Student: The target is carbon monoxide dehydrogenase subunit G from Pseudomonadota: MQLSEDHILPAPRDDVWAALHDPDVLRDCIPGCTELVAEGDDTLHASVTTKIGPVKATFKGTVSFSEERPPESFVLGGEGKGGVAGFAKGQAHIFLDEHPAGTLLRYEVEVKLGGKLAQLGSRLIASTSRKLSAQFFESFAARFQQQDR

The starting nanobody is: QVQLVESGGGLVQAGGSLRLSCAASGRTNIIYAMGWFRQAQGKEREFVATIRRSDGSTYYTNSVKGRFTISRDDATNTVYLQMNSLKPEDTAIYYCAARLSFLPRLRSRPEGYVYWGQGTQVTVSS

Co-folded model of the target and the binder:
């Protein structure tokens, strides 16, 4: 499954970059995230509970940062196991550009699912992914709106 | 966004001491950590030391451990590098740098640092 989107964030690029590299900010913005803590040199340990159609799973695994080019781009890699629901593995390429209204964030994400999750239809998986992305960026953008007033 | 200005470089005899300063100005709230790098003539820029803003924790390259101390003054947004027991091998241009990321793997790599000072020359004579 692939998803790509653009978002205009009302903050300077360096501020957006710093927030994307703050585990506390990410934990607060990721829907269903109960744990996101630093582990090792380039990884975070993550626990995320979400529902995809009739399947509810708590995924535990890692998020890794790579191909860092501050403050312009980086890659997030992730994988996790959701017990009997199966597993998820993904990669996101994230790009930040300066914009008159703040920062243009563009991302391209690829996700593979296995187990019960792989038996769900691609339409349900895509709609759930868009919902989770929208919730994340709504929360993320809200953290900057106090500065724009 | 952030400007870094180094001072305190100079000529010193082997075994002597120098204290470098780096003043940060501008939008300093986004800085996760500040550090020092150095570049000797004909060599690549190498990591020296870094200090985390949130808790003051420090990390040093092995060749300066026990001789150099990085410290900070949050009231003035200034970071210091106290260099003791200096050796001719410490001769280099010293650069102050700031990074915006928590990632431990990047703390000792130049590509992890977004802002850089102009550098200050340290020369240690034998």
């Amino acid at each position: 499954m692939q998803l790509s989107e653009d978002h205009i964030l009302p903050a300077p690029r360096d501020d957006v970059w710093a927030a994307l590299h703050d585990p506390d900010v990410l934990r607060d913005c990721i829907p269903g995230c109960t744990e996101l803590v630093a582990e090792g040199d380039d990884t975070l340990h993550a626990s995320v509970t979400t529902k995809i159609g009739p399947v509810k799973a708590t995924f535990k695994g890692t998020v890794s940062f790579s191909e860092e080019r501050p403050p312009e781009s980086f890659v997030l890699g992730g994988e996790g196991k959701g017990g009997v629901a199966g597993f998820a593995k993904g990669q996101a390429h994230i790009f930040l550009d300066e914009h008159p209204a703040g920062t243009l964030l563009r991302y391209e994400v690829e996700v593979k699912l296995g187990g019960k999750l792989a038996q769900l239809g691609s339409r349900l998986i895509a709609s759930t992914s868009r919902k989770l992305s929208a919730q994340f960026f709504e929360s993320f953008a809200a953290r900057f709106q106090q500065q724009d007033r | 966004q952030v400007q870094l200005v180094e001072s305190g470089g100079g000529l010193v005899q082997a075994g002597g001491s120098l204290r470098l300063s780096c003043a940060a100005s501008g939008r300093t709230n986004i800085i996760y950590a500040m550090g020092w790098f150095r570049q000797a003539q004909g060599k690549e820029r190498e990591f020296v030391a870094t200090i985390r803003r949130s808790d003051g924790s420090t990390y040093y390259t092995n060749s300066v451990k026990g001789r150099f101390t990085i410290s900070r003054d949050d009231a003035t947004n200034t970071v210091y590098l106290q260099m003791n027991s200096l050796k001719p091998e410490d001769t280099a241009i010293y650069y102050c740098a700031a990074r915006l990321s928590f990632l431990p793997r990047l703390r000792s790599r130049p590509e992890g640092y977004v802002y850089w000072g102009q550098g200050t020359q340290v020369t240690v004579s034998s």

Where do they meet?

Tutor: At an acidic surface with hydrophobic patches. The binder's CDR1 meets the target helix bearing D14 and D15, while CDR3 reaches across target H21, P23, L44 and F65 to the loop bearing D41 and D42. Numbering is sequential along each chain. All structures and binding changes here are computed, not measured.

Student: How does R27I/S101K/F102L change binding?

Tutor: It sharply erodes predicted binding, so the start remains the incumbent, our best so far. There, binder R27 forms a salt bridge with target D15, S101 touches target H21, and F102 nestles among target H21, P23, L44 and F65. Losing the charge and the ring may both hurt, but the design cannot be placed reliably.

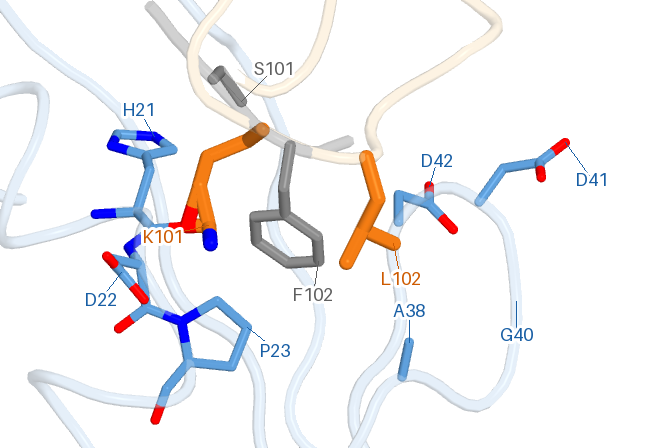
F102L and S101K near target H21, P23 and D42, with old side chains gray, new ones orange and target residues blue. Here and below, any dashes link polar atoms that lie close in one sampled model; the discussion ignores those that don't recur across predictions.

Student: Does V114K retain, exceed or fall short of the incumbent's binding?

Tutor: It falls far short in the prediction. V114, in CDR3, rests against target P70. Lysine may suit that nonpolar contact poorly in this design, though its own position is uncertain.

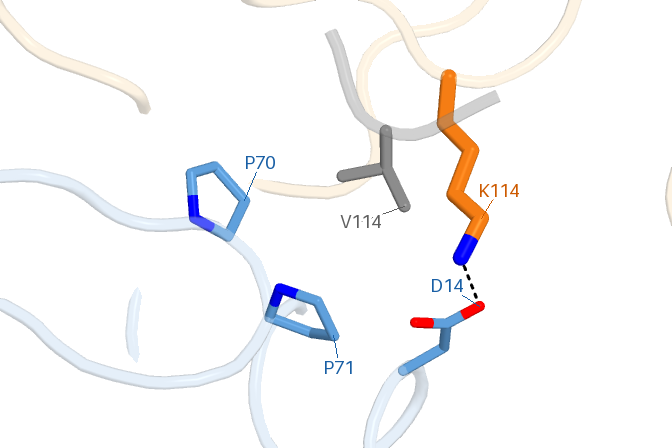
V114K beside target D14, P70 and P71.

Student: Does R27I/S101N/V114M improve binding, or is it a liability?

Tutor: It's a predicted liability. The edits remove the charge facing target D15 and alter the side chains touching target H21 and P70. With no dependable new pose, the blame cannot be divided.

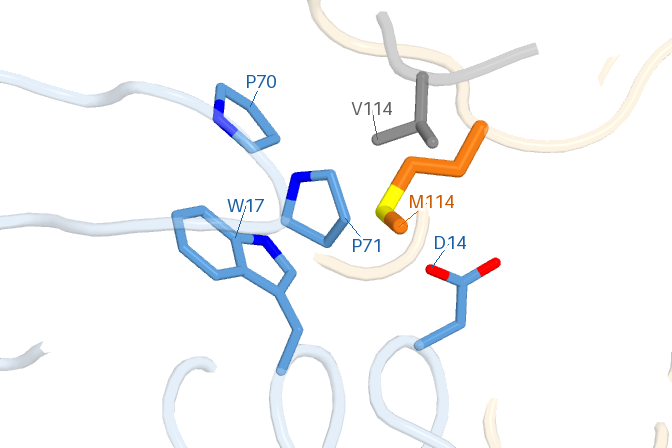
V114M with target D14, W17, P70 and P71.

Student: Does binding survive Y32N intact?

Tutor: No, it is expected to weaken. Y32, in CDR1, has no consistent target contact, and the new design's placement is unclear, so contacts don't explain this.

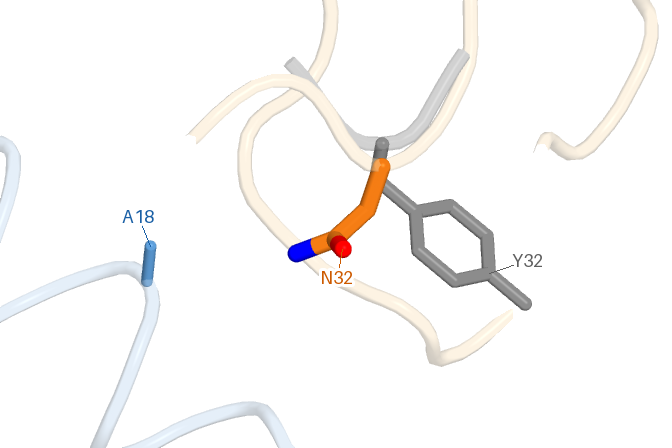
Y32N near target A18.

Student: Does L103F/R105K/V114Q lose affinity?

Tutor: Yes, much of its predicted affinity. In the incumbent's CDR3, L103 lies against target D42, F65 and E68, while R105 pairs with D42 and hydrogen-bonds to the F65 backbone. Lysine keeps the charge but lacks arginine's spread of donors, phenylalanine adds bulk, and glutamine puts a polar group by target P70. Any of these could matter, as no trustworthy pose emerges.

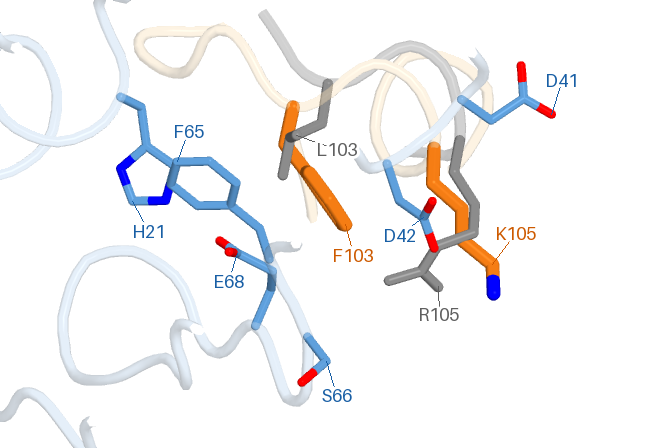
L103F and R105K among target D41, D42, F65 and E68.

Student: Is L100I/L103D/L106I predicted to bind more strongly?

Tutor: No, far more weakly, and its placement is unresolved. In the incumbent, L100 covers target D14, W17 and A18, and L106 touches target E68. Isoleucine reshapes both leucines, while L103D plausibly brings repulsion from target D42 and E68.

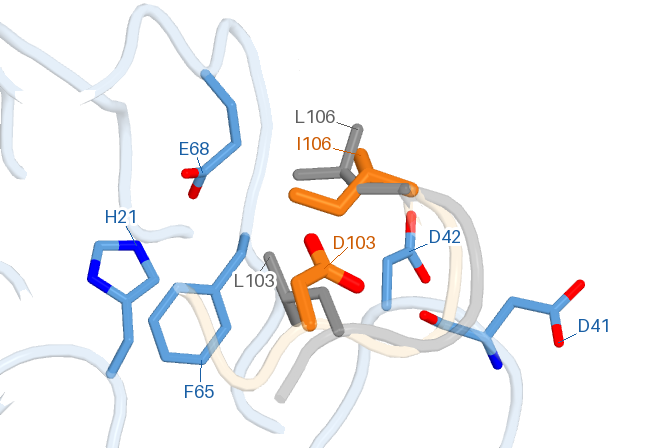
L103D and L106I, overlaid on the incumbent's pose, near target D42, F65 and E68.

Student: What does F102L/P104V/Y115I do to binding?

Tutor: It greatly erodes computed binding. These CDR3 edits remove the ring against target L44 and F65, the rigid proline beside target D41, and the tyrosine that hydrogen-bonds to target D14. What replaces those contacts is too uncertain to say.

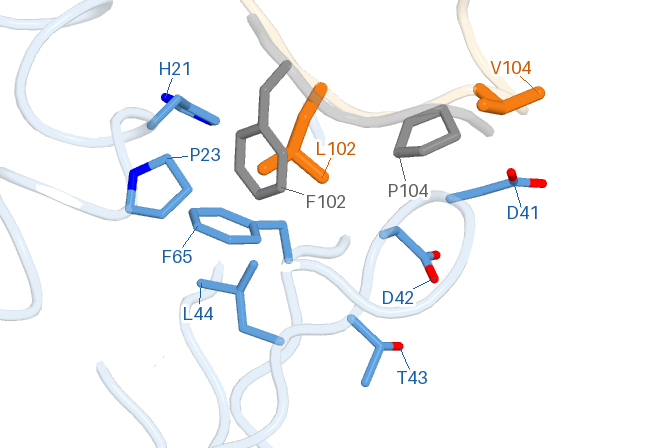
F102L and P104V with target H21, D41, L44 and F65.

Student: How does Y32N/P104L/V114L compare with the incumbent?

Tutor: It exceeds it in predicted binding and becomes the incumbent. Binder L104 keeps the contact with target D41 and adds a backbone hydrogen bond, perhaps because leucine has the amide hydrogen that proline lacks. L114 reaches target P71 as well as P70. Target H21 gains a backbone hydrogen bond with F102 and contact with L103, although L100 leaves target W17 and R105 stops packing against D41. N32, unfavorable alone, still has no stable partner, and no single edit can take the credit.

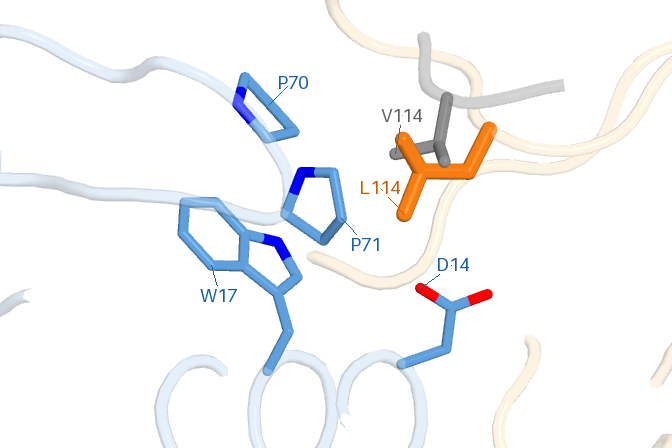
V114L beside target D14, W17, P70 and P71.

Student: Is R27Y an improvement or a liability?

Tutor: A large predicted liability, leaving no reliable pose. Tyrosine cannot replace the salt bridge from CDR1 to target D15, and this lone edit suggests that the pairing matters.

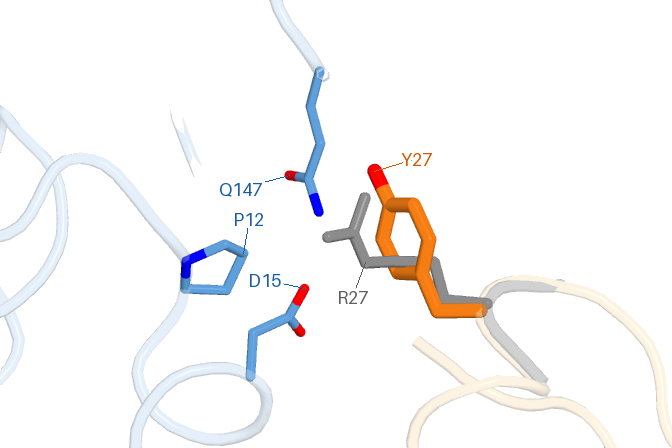
R27Y, overlaid on the incumbent's pose, near target P12, D15 and Q147.

Student: Does binding come through R27N/L100H/L103Y intact?

Tutor: No, modelled binding weakens severely. The charge facing target D15 goes, and polar rings replace the leucines against target A18 and F65. They may fit poorly, though the new geometry is uncertain.

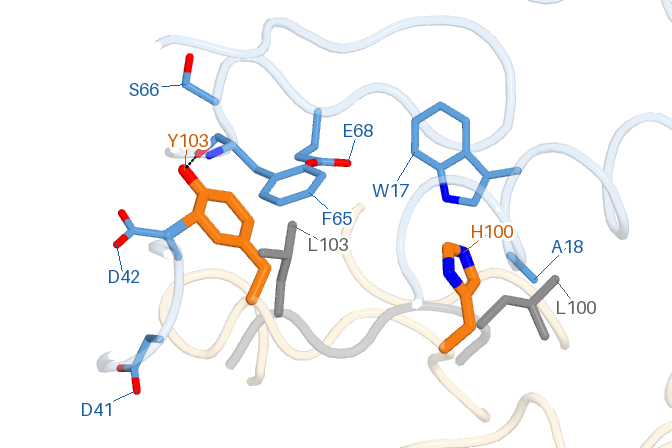
L103Y and L100H with target W17, A18, D42, F65 and E68.

Student: Does A33N/S57R/L114K lose affinity?

Tutor: No, it gains predicted affinity and becomes the incumbent. In CDR2, where S57 has no regular partner, R57 touches target G40 and forms a salt bridge with D41. K114 trades target P70 and P71 for a salt bridge with D14, while N33, like the alanine, makes no lasting contact. Binder N32 now engages target A18 and D22, and R52 bonds to the target G40 backbone. Binder L106 loses target E68, and Y115 loses its hydrogen bond to D14.

Added positive charge plausibly suits this acidic surface. Yet lysine at 114 fares badly in the starting design, so its value seems to depend on the surrounding residues.

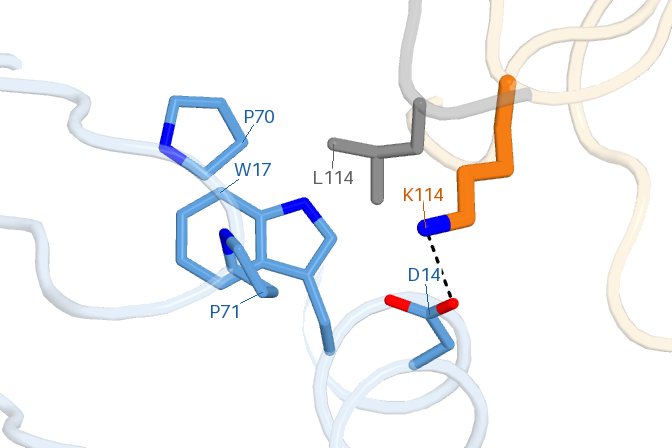
L114K with target D14, W17, P70 and P71.

Student: Is L106S predicted to bind more strongly?

Tutor: Yes, it appears to, and it becomes the incumbent. Neither residue at this CDR3 position holds a target contact, so the interface offers no explanation. Serine may simply suit an exposed spot better.

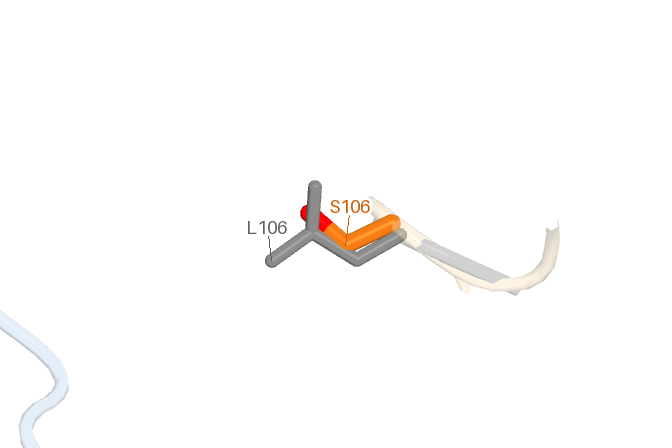
L106S, with no target residue close enough to draw.

Student: How does R57P/S101L/Y115F affect binding?

Tutor: It erodes predicted binding heavily, and the pose becomes doubtful. Proline removes R57's salt bridge to target D41, and leucine may crowd target H21. Binder Y115 now only grazes target D14, so its hydroxyl seems a less likely cause.

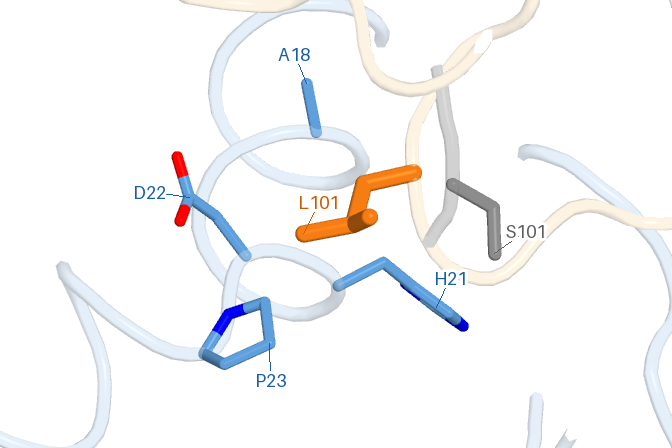
S101L, overlaid on the incumbent's pose, near target A18, H21, D22 and P23.

Student: Does Y59V/S101N/L103I retain the incumbent's binding?

Tutor: No, it is predicted to fall far short. In CDR2, V59 loses the tyrosine's hydrogen bond and packing with target D41. N101 still touches target H21, but I103 no longer does. Binder N32 also lets go of target H21 and D22, and L104 loses its bond to target D42, suggesting a wider loosening.

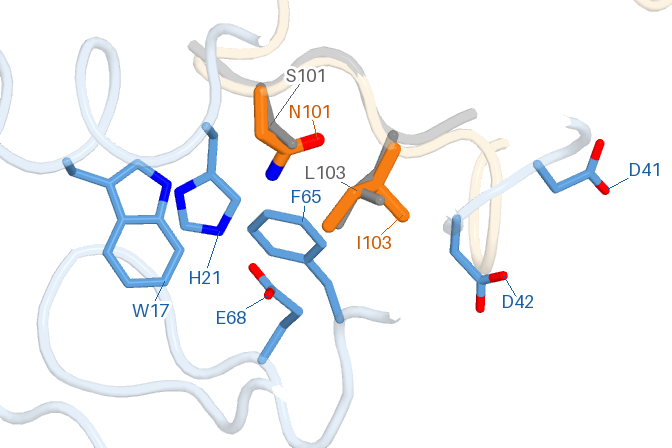
L103I and S101N among target H21, D42, F65 and E68.

Student: Does R27F/R53N/L100M improve binding, or is it a liability?

Tutor: It's a serious liability in the prediction. Salt bridges vanish from R27 to target D15 and from R53, in CDR2, to target D22. F27 merely brushes target Q147, N53 finds no steady partner, and M100 keeps target A18 but loses D14. Binder I30 and N32 lose helix contacts too. Reduced charge pairing is a plausible cause.

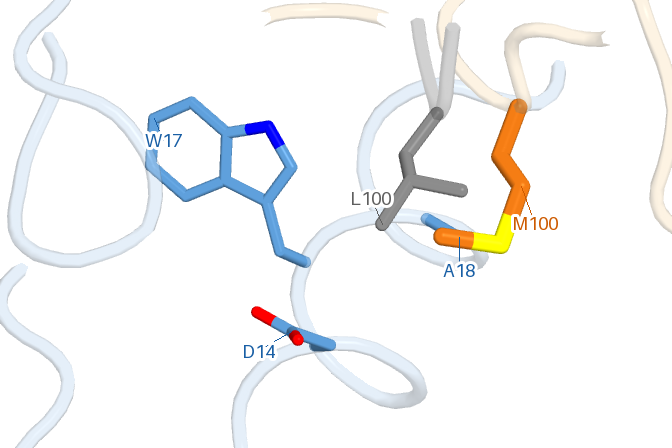
L100M beside target D14, W17 and A18.

Student: Which design is best overall?

Tutor: The incumbent, carrying Y32N/A33N/S57R/P104L/L106S/V114K, has a confidently modelled interface and far better predicted binding than the start: QVQLVESGGGLVQAGGSLRLSCAASGRTNIINNMGWFRQAQGKEREFVATIRRSDGRTYYTNSVKGRFTISRDDATNTVYLQMNSLKPEDTAIYYCAARLSFLLRSRSRPEGYKYWGQGTQVTVSS

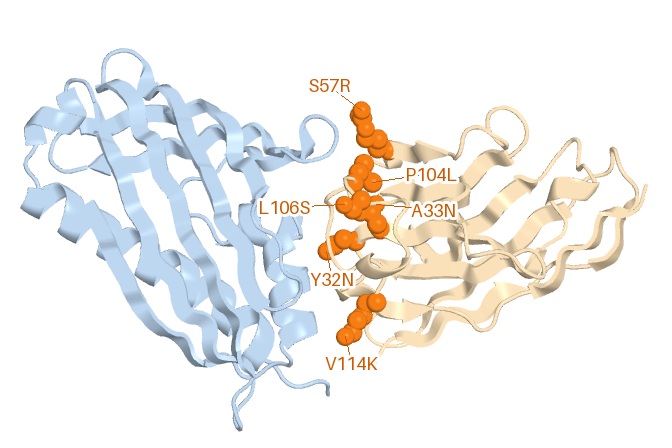
The final complex, with the target pale blue, the binder pale orange and side chains that differ from the start as orange spheres.

Student: So what does this target want from a binder?

Tutor: The predictions favor a hydrophobic CDR3 center: L100 against target A18, aromatic F102 among target H21, P23, L44 and F65, and L103 alongside. Around it they favor positive side chains facing target acids, with R27 at D15, R53 at D22, R57 and R107 at D41, and, in this setting, K114 at D14. Hydrogen bonds complete the fit, from N32 to the target helix, from R52, Y59 and the L104 backbone to the target's D41 loop, and from R105 to target F65. Serine is preferred to leucine at 106.

They disfavor removing R27's charge. Designs replacing L100, the small S101, F102 or L103 also all fare worse, even with similar side chains, although those edits always come with others, so each warning is tentative.